# Editing a minibinder against a thioredoxin-like protein

The binder covers a patch of helices and loops on a thioredoxin-like fold domain-containing protein from Amphibacillus. This surface mixes aromatic rings and small nonpolar side chains with acidic groups, and the binder, 71 residues long, meets it with three helices. Every structure and outcome here is computed; no binder has been made or tested.

Target sequence: MIAVIQSNKSSKVNMEPVEEQSLIYHGDPEADNEMLFLFDYACYWCALWMNDIYPTIESKYIDPGEVKFRTQAMVYVNDASLRLADLDQNIKKYAEDQYHQIFQEIIADSQNEDLEWGSDQYISDLLNNYQLDQDLILSEPDFYSIKLSRAYTSALGVEVVPTLYINGVKVEDPFNLDEIEALIK

Starting binder: PMTLEELRSRLRKLQSEYRAKRAAAAPDDRSELLREHFLAVTAVFAQFARENDLDYSAEEQDKEYYKILMQ

The predicted pose of the binder on its target:
């Protein structure tokens, strides 16, 4: 099902999933650098990375068109991981233009103790705020998020989140901004 | 050897110290503070694992840290 073809190339990880879908980037799709952020919505360190590492990457590299950024939600931590990875996949499929903003809000909200984060009501309110068709977005789960998570785990040998790849090169310490910047050409 | 209660106490203290430092920091300094916090937490888990002859995965560390901080 899954093959890592030319995994030694720095440009991308190309998964051949059970379903066909296009890669979704934030930033200029023609940017010379590709960054892949493997995360889990229930992962504490992933949320902190998005809070305090990502803004520098966005302002310095993504906004100017030097880096295109994409994400893969993994299913590693708990039941919320699965539910939100399924939601993530459906938003990518049916609401691509709003995906990045929604992704950022969900992962940031995981640290907000005032929210019933990950509940049915939270998700309903979130989708209403973005004016999304809940019947479409919350259609019966197809369970492909678990398959995608397992495929990326197998193809890349990922055992921990957050994991960051830049041009096919795994970042040894995703919290070391100097290392990240050194890998951007 | 460090007990689970001692681990939790040290992790809560590290979290409290990190939150205070982050709140006082300029935005440009927050990435370095986060890295320092990550390394400090990792070191505490490594000490706990070593003293108790355990093999903790990063995933298991994250789950335990979340439970301690979000309870």
């Amino acid at each position: 099902m899954i093959a890592v073809i030319q995994s030694n190339k720095s440009s991308k990880v190309n998964m051949e999933p059970v379903e066909e879908q296009s890669l979704i980037y934030h930033g200029d799709p023609e940017a010379d650098n590709e960054m892949l952020f493997l995360f889990d919505y229930a992962c504490y360190w992933c949320a902190l990375w998005m809070n305090d590492i990502y803004p520098t990457i966005e302002s310095k590299y993504i906004d100017p068109g030097e880096v295109k950024f994409r994400t893969q939600a993994m299913v590693y931590v708990n039941d919320a991981s699965l539910r939100l990875a399924d939601l993530d996949q459906n938003i990518k499929k049916y609401a691509e233009d709003q995906y990045h903003q929604i992704f950022q809000e969900i992962i940031a909200d995981s640290q907000n103790e005032d929210l019933e984060w990950g509940s049915d009501q939270y998700i309903s309110d979130l989708l209403n705020n973005y004016q999304l068709d809940q019947d479409l977005i919350l259609s019966e789960p197809d369970f492909y998020s678990i398959k995608l998570s397992r495929a990326y785990t197998s193809a890349l040998g990922v055992e921990v989140v957050p994991t960051l790849y830049i041009n096919g090169v795994k970042v040894e310490d995703p919290f070391n901004l100097d290392e990240i910047e050194a890998l951007i050409k | 050897p460090m007990t689970l209660e001692e681990l939790r106490s040290r992790l809560r203290k590290l979290q409290s110290e990190y939150r205070a430092k982050r709140a006082a920091a300029a935005p440009d300094d927050r990435s370095e503070l986060l890295r320092e916090h990550f390394l400090a937490v990792t070191a505490v888990f490594a000490q706990f694992a070593r003293e108790n002859d355990l093999d903790y995965s990063a995933e298991e560390q994250d789950k335990e840290y979340y439970k301690i901080l979000m309870q």

Initially, the binder's helix 1 reaches target Y44 and D52, helix 2 lies across target W45 and F175, and helix 3 meets target Y44, W45, V77 and V160. Each variant is compared with the parent sequence, the best design up to that point.

## L34H/R35K/F38W

Carrying L34H/R35K/F38W, the binder is predicted to attach far less firmly. In the parent's helix 2, L34 and F38 rest against target W45 and F175, while R35 pairs with target D173. The variant has no reliable pose. A polar histidine and a bulkier tryptophan may fit this nonpolar patch poorly, but the edits cannot be separated.

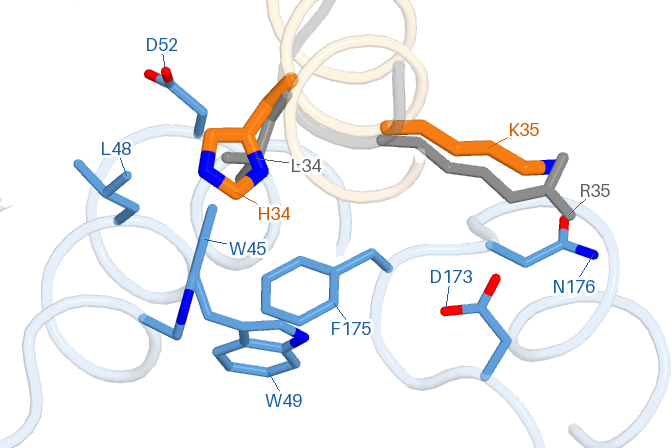
L34H and R35K overlaid on the parent's pose near target W45, D173 and F175, with old side chains gray, new ones orange and target residues blue. Throughout, dashed lines are the polar contacts of just the one model drawn; the text follows the consensus of the predictions, so the two can differ.

## H37V

With H37V, the binder likely ranks far below the parent sequence. H37, in helix 2, lies against target W45, and with valine no dependable placement emerges. A short, branched side chain probably cannot replace the histidine ring against tryptophan.

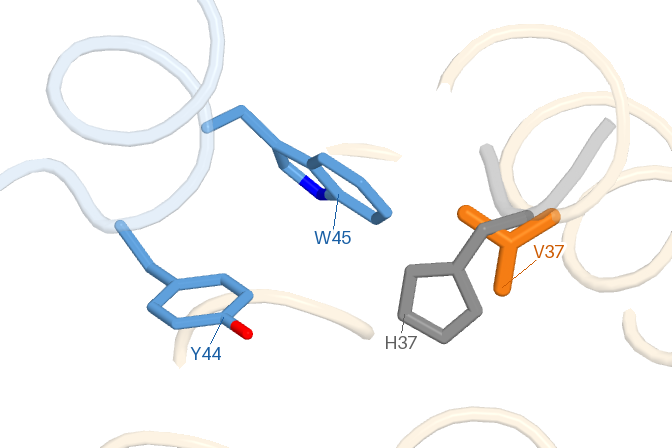
H37V beside target Y44 and W45.

## K63L

For K63L, the prediction is binding on par with the parent sequence. The lysine in helix 3 leans on target V77, whereas leucine finds no lasting partner. That contact appears dispensable, and the parent stays.

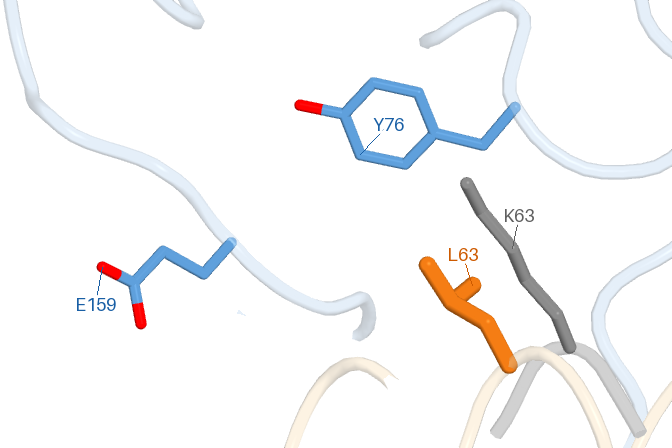
K63L near target Y76 and E159, with the old binder overlaid on the new pose.

## Y66N

If Y66N is introduced, binding is expected to improve. The tyrosine in helix 3 has no consistent contact, but asparagine hydrogen-bonds to the backbone of target Y44 and sits against V77. Binder M70 also gains target A42 and Y44, while binder Y65 leaves Y44. The small amide plausibly lets the helix settle against exposed backbone. Y66N is carried forward.

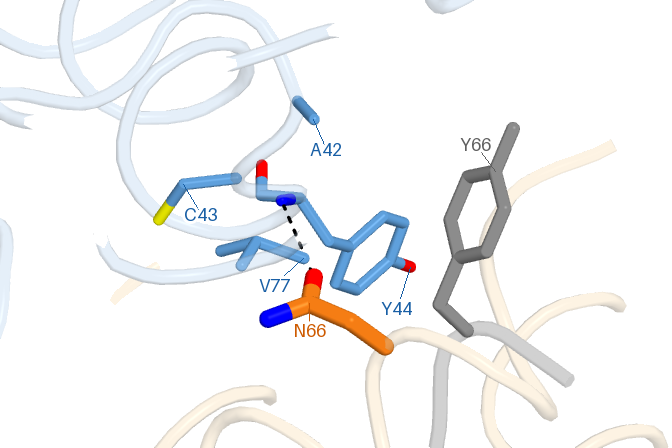
Y66N among target A42, C43, Y44 and V77.

## R30H/L69Y

With R30H/L69Y applied, predicted binding is greatly reduced. In helix 2, histidine loses the arginine's contact with target D52. In helix 3, tyrosine keeps the leucine's contact with target Y44 and adds a hydrogen bond to Q111, but binder R19 loses its salt bridge to target E113. A new hydrogen bond does not guarantee a better design.

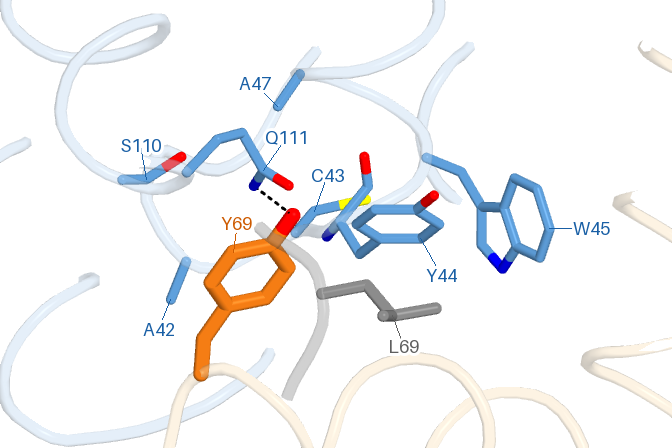
L69Y near target Y44 and Q111, with the old binder overlaid on the new pose.

## R35K/D62E/Q71F

With R35K/D62E/Q71F in place, the target is modelled as engaged far worse. Lysine keeps the positive charge of R35 yet loses target D173, F175 and N176, perhaps for lack of arginine's reach and flat tip. In helix 3, E62 only grazes target V160, where aspartate packed, and terminal F71 loses a faint contact with target E113. Helix 2 loosens elsewhere too.

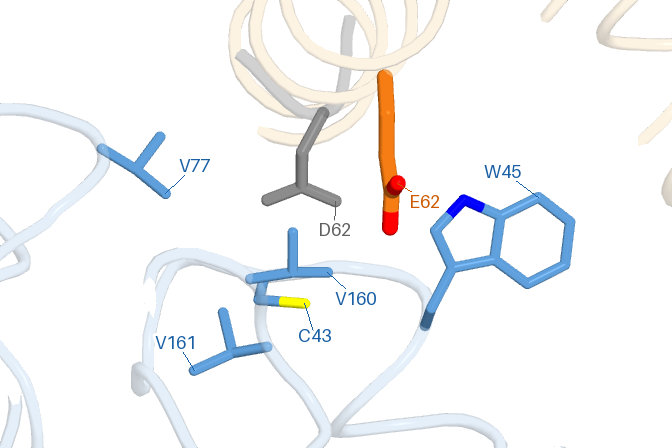
D62E near target V160 and V161.

## S31K/D62W/N66I

Carrying S31K/D62W/N66I, the binder is expected to hold much less firmly, and no trustworthy pose is found. Binder S31 only brushes the target near D52 and I53, and binder D62 lies on target V160, so larger replacements may crowd these sites. Isoleucine also cannot supply the N66 side chain's hydrogen bond.

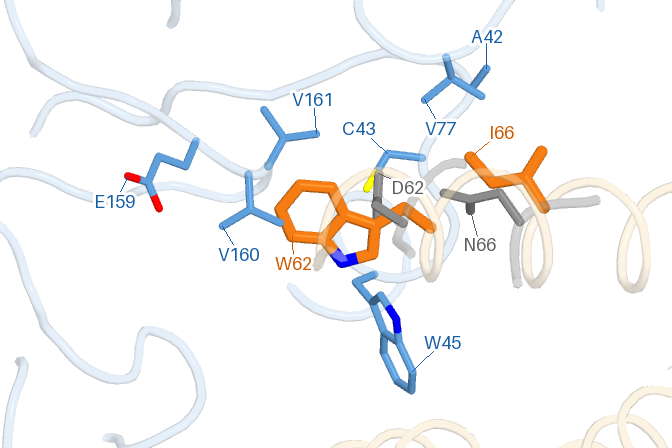
D62W and N66I overlaid on the parent's pose near target C43, V77 and V160.

## Q15R/S31A/F38K

With Q15R/S31A/F38K, the binder likely ranks above the parent sequence. In helix 1, R15 lies against target Y44, to which glutamine was hydrogen-bonded. A31 still just skims target D52 and I53. K38 keeps the phenylalanine's contacts with target W45 and F175, and binder N66 gains target C43. Long cationic side chains may suit aromatic rings on an acidic surface, though no edit earns individual credit. All three are kept.

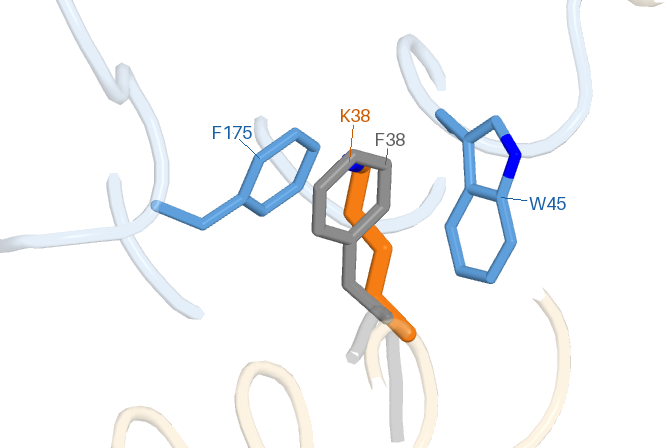
F38K beside target W45 and F175.

## R30H/L34A

R30H/L34A is computed to bind about as tightly as the parent sequence. H30 stays on target D52. A34 retains target D52 and F175 but gives up W45, L48 and I53. Meanwhile, binder R22 gains a hydrogen bond to the backbone of target N51 and binder R35 gains F175, which may compensate. Neither edit is adopted here.

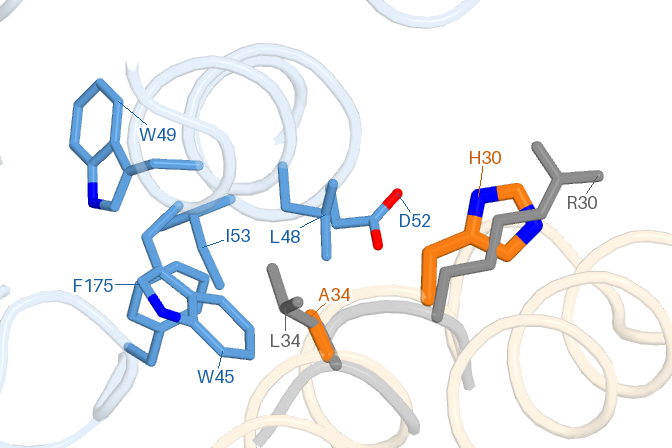
L34A and R30H near target W45, D52 and F175.

## A31R/K38I/D62E

If A31R/K38I/D62E is introduced, the forecast is a large impairment. R31 reaches beyond alanine to target L177 and forms a salt bridge with D178. I38 preserves the lysine's contacts with target W45 and F175, and E62 sits closer to target V160. However, binder R35 loses target D173 and N176, and binder R30 loses D52. The new salt bridge may come at the expense of helix 2's existing fit.

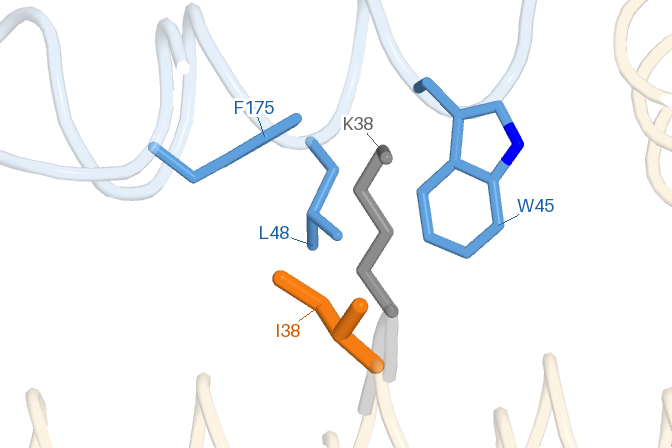
K38I beside target W45, L48 and F175.

## R30H/K63R

With R30H/K63R applied, binding is presumably reduced. R63 hydrogen-bonds to the backbone of target Y76, a residue the lysine scarcely reaches. But H30 only brushes target D52, and binder R35 leaves target N176. The helix 2 losses may outweigh the gain.

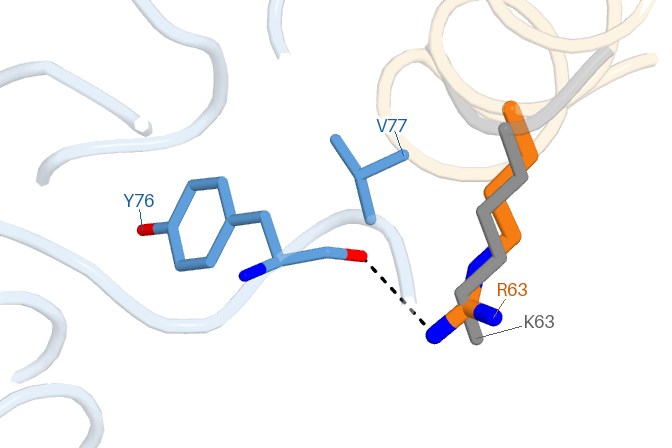
K63R near target Y76 and V77.

## R12K/R30H/L69M

With R12K/R30H/L69M in place, predicted engagement is worse than the parent's. Position 12 in helix 1 has no stable contact either way, and H30 keeps target D52. M69 makes only glancing contact with target Y44, where leucine packed, and binder R35 loses target D173 and N176. Either loss could matter.

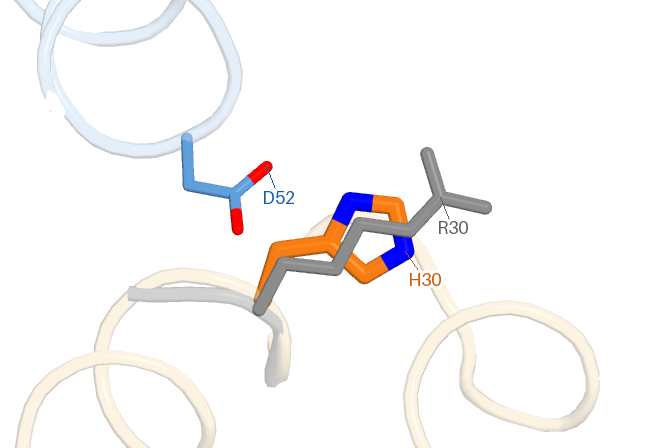
R30H beside target D52.

## E59L/Y65F

Carrying E59L/Y65F, the binder is predicted to attach much more weakly. In helix 3, position 59 remains at the fringe of target E159, while F65 settles against target Y44 and W45 more fully than tyrosine does. That local gain does not explain the result. Distant losses might: binder R30 and L34 leave target D52, and binder R35 loses its salt bridge to D173.

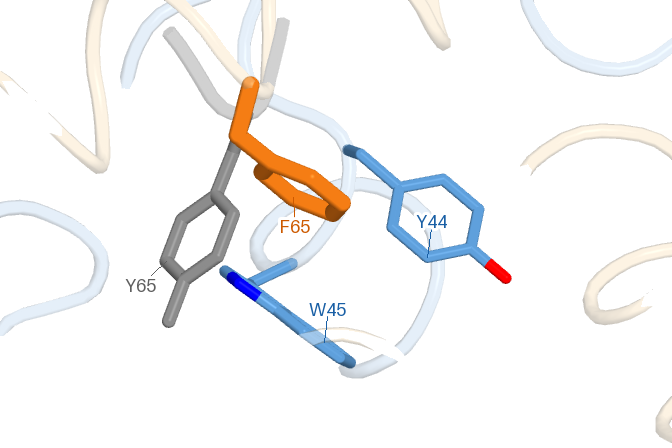
Y65F beside target Y44 and W45.

## L34A/D62L

With L34A/D62L, the binder likely outranks the parent sequence. A34 again keeps only target D52 and F175, with the same gains for binder R22 and R35. L62 nestles against target C43, Y76 and V77, whereas aspartate hovered near V160 and V161. Binder N66 leaves target C43 and moves its backbone hydrogen bond from Y44 to A42.

Leucine suits this largely nonpolar site. Since L34A was neutral alongside R30H, D62L is a plausible source of the gain, though it is not tested alone. Both edits are carried forward.

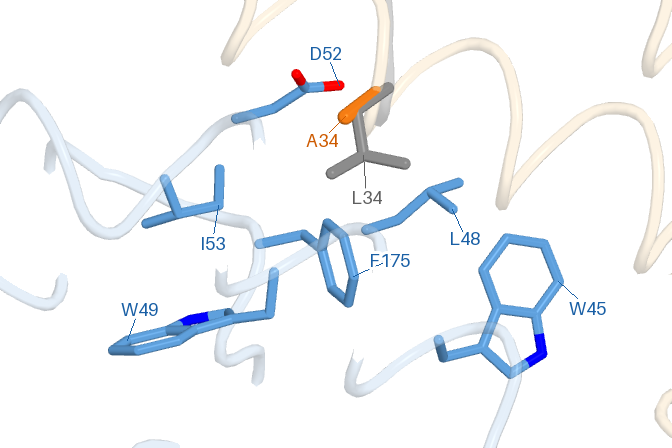
L34A near target W45, L48, D52 and F175.

## L69I

The prediction for L69I is looser binding than the parent's. Isoleucine still lies on target Y44, and binder Y65 and N66 gain contacts there. However, binder H37 loses target Y44, L62 loses Y76 and K63 loses V77. Branching closer to the backbone may shift how helix 3 sits.

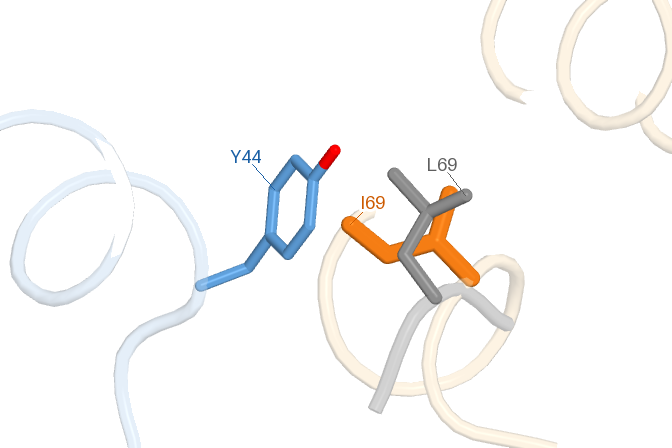
L69I against target Y44.

## V41M/M70R

If V41M/M70R is introduced, essentially no change in binding is expected. In helix 2, methionine keeps the valine's contact with target W45. In the terminal loop, R70 trades methionine's packing on target A42, C43, Y44 and S110 for a hydrogen bond to the S110 backbone. Binder R19 and H37 gain target Q111 and L48, respectively. These exchanges seem to balance, and the parent stays.

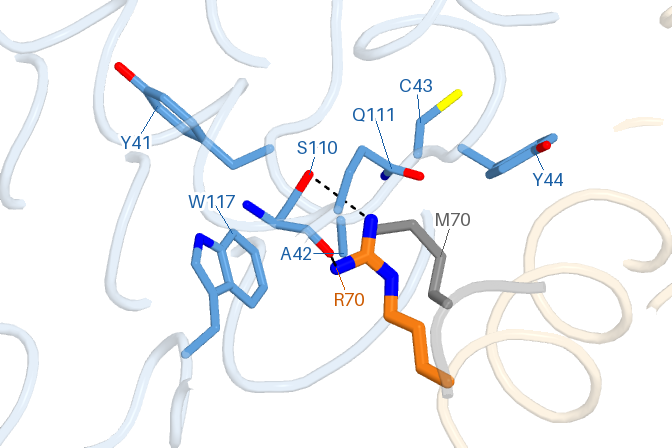
M70R near target A42, C43, Y44 and S110.

## R30H/L69I/M70R

With R30H/L69I/M70R applied, modelled binding is reduced. H30 and I69 keep target D52 and Y44, respectively, while R70 exchanges methionine's packing for a hydrogen bond to the backbone of target A42. Binder K63 again loses target V77. The resemblance to L69I alone suggests that isoleucine contributes to the decline.

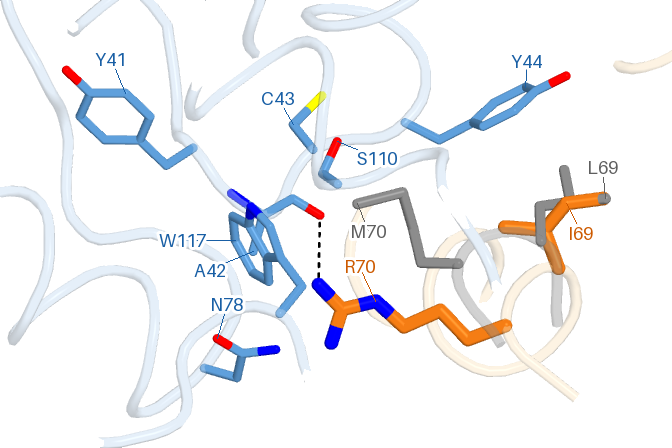
M70R and L69I near target A42, Y44 and S110.

## R15H/R30H/K63W

With R15H/R30H/K63W in place, the target is expected to be engaged far worse. H15 stays on target Y44 and hydrogen-bonds to it, but lacks the arginine's salt bridge to E113. H30 keeps target D52. W63 spreads across target Y76 and V77, while binder L62 loses Y76 and binder N66 loses A42 and V77. The bulky ring may displace useful neighbours.

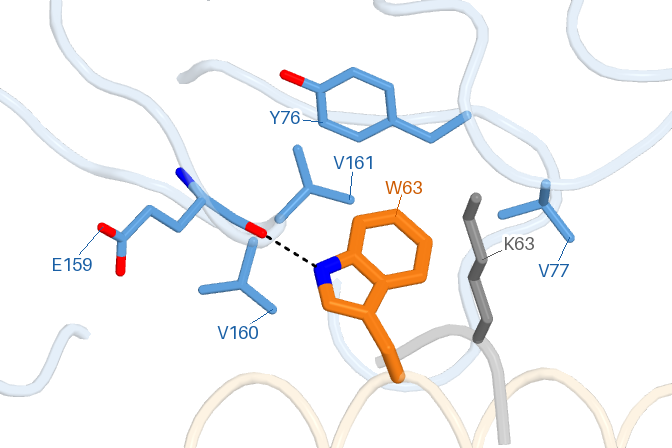
K63W near target Y76 and V77, with the old binder overlaid on the new pose.

## What this target wants from a binder

The best design overall carries Q15R/S31A/L34A/F38K/D62L/Y66N. It has a confidently modelled interface and is predicted to bind far better than the starting binder.

Final binder: PMTLEELRSRLRKLRSEYRAKRAAAAPDDRAELAREHKLAVTAVFAQFARENDLDYSAEEQLKEYNKILMQ

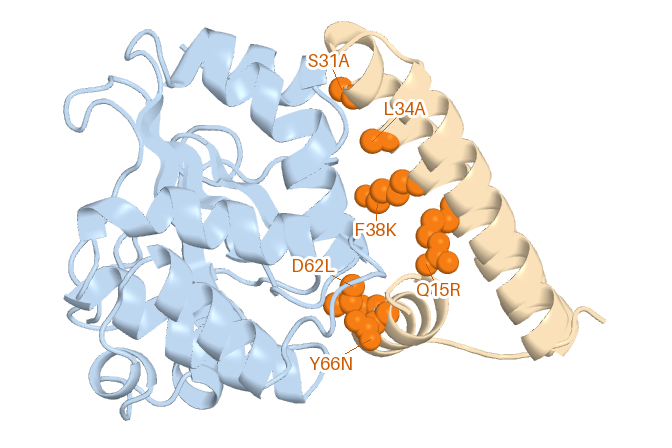
The final complex, with the target pale blue, the binder pale orange and side chains that differ from the start as orange spheres.

The predictions favor covering target Y44 and W45 while pairing positive side chains with the surrounding acids. In the final model, binder R15 and R19 pair with target E113, R22 with D52, and R35 and K38 with D173. Binder Y18 and R30 also meet target D52. Histidine at binder position 37, touching both Y44 and W45, appears especially worth keeping.

Along helix 3, the predictions favor leucine at 62 against target C43, Y76 and V77, a small amide at 66 to bond with target backbone, and leucine at 69 against Y44. Alanine serves at binder positions 31 and 34, and there appears to be some latitude at 41, 63 and 70.

The clearest edits to avoid are H37V and L69I, each predicted to weaken binding on its own. Lysine at 35, long cationic residues at 31, and glutamate or tryptophan at 62 occur only in poorly ranked combinations, so their individual effects remain uncertain. Above all, the predictions favor new contacts that leave the existing fit intact, particularly that of binder R35 with target D173.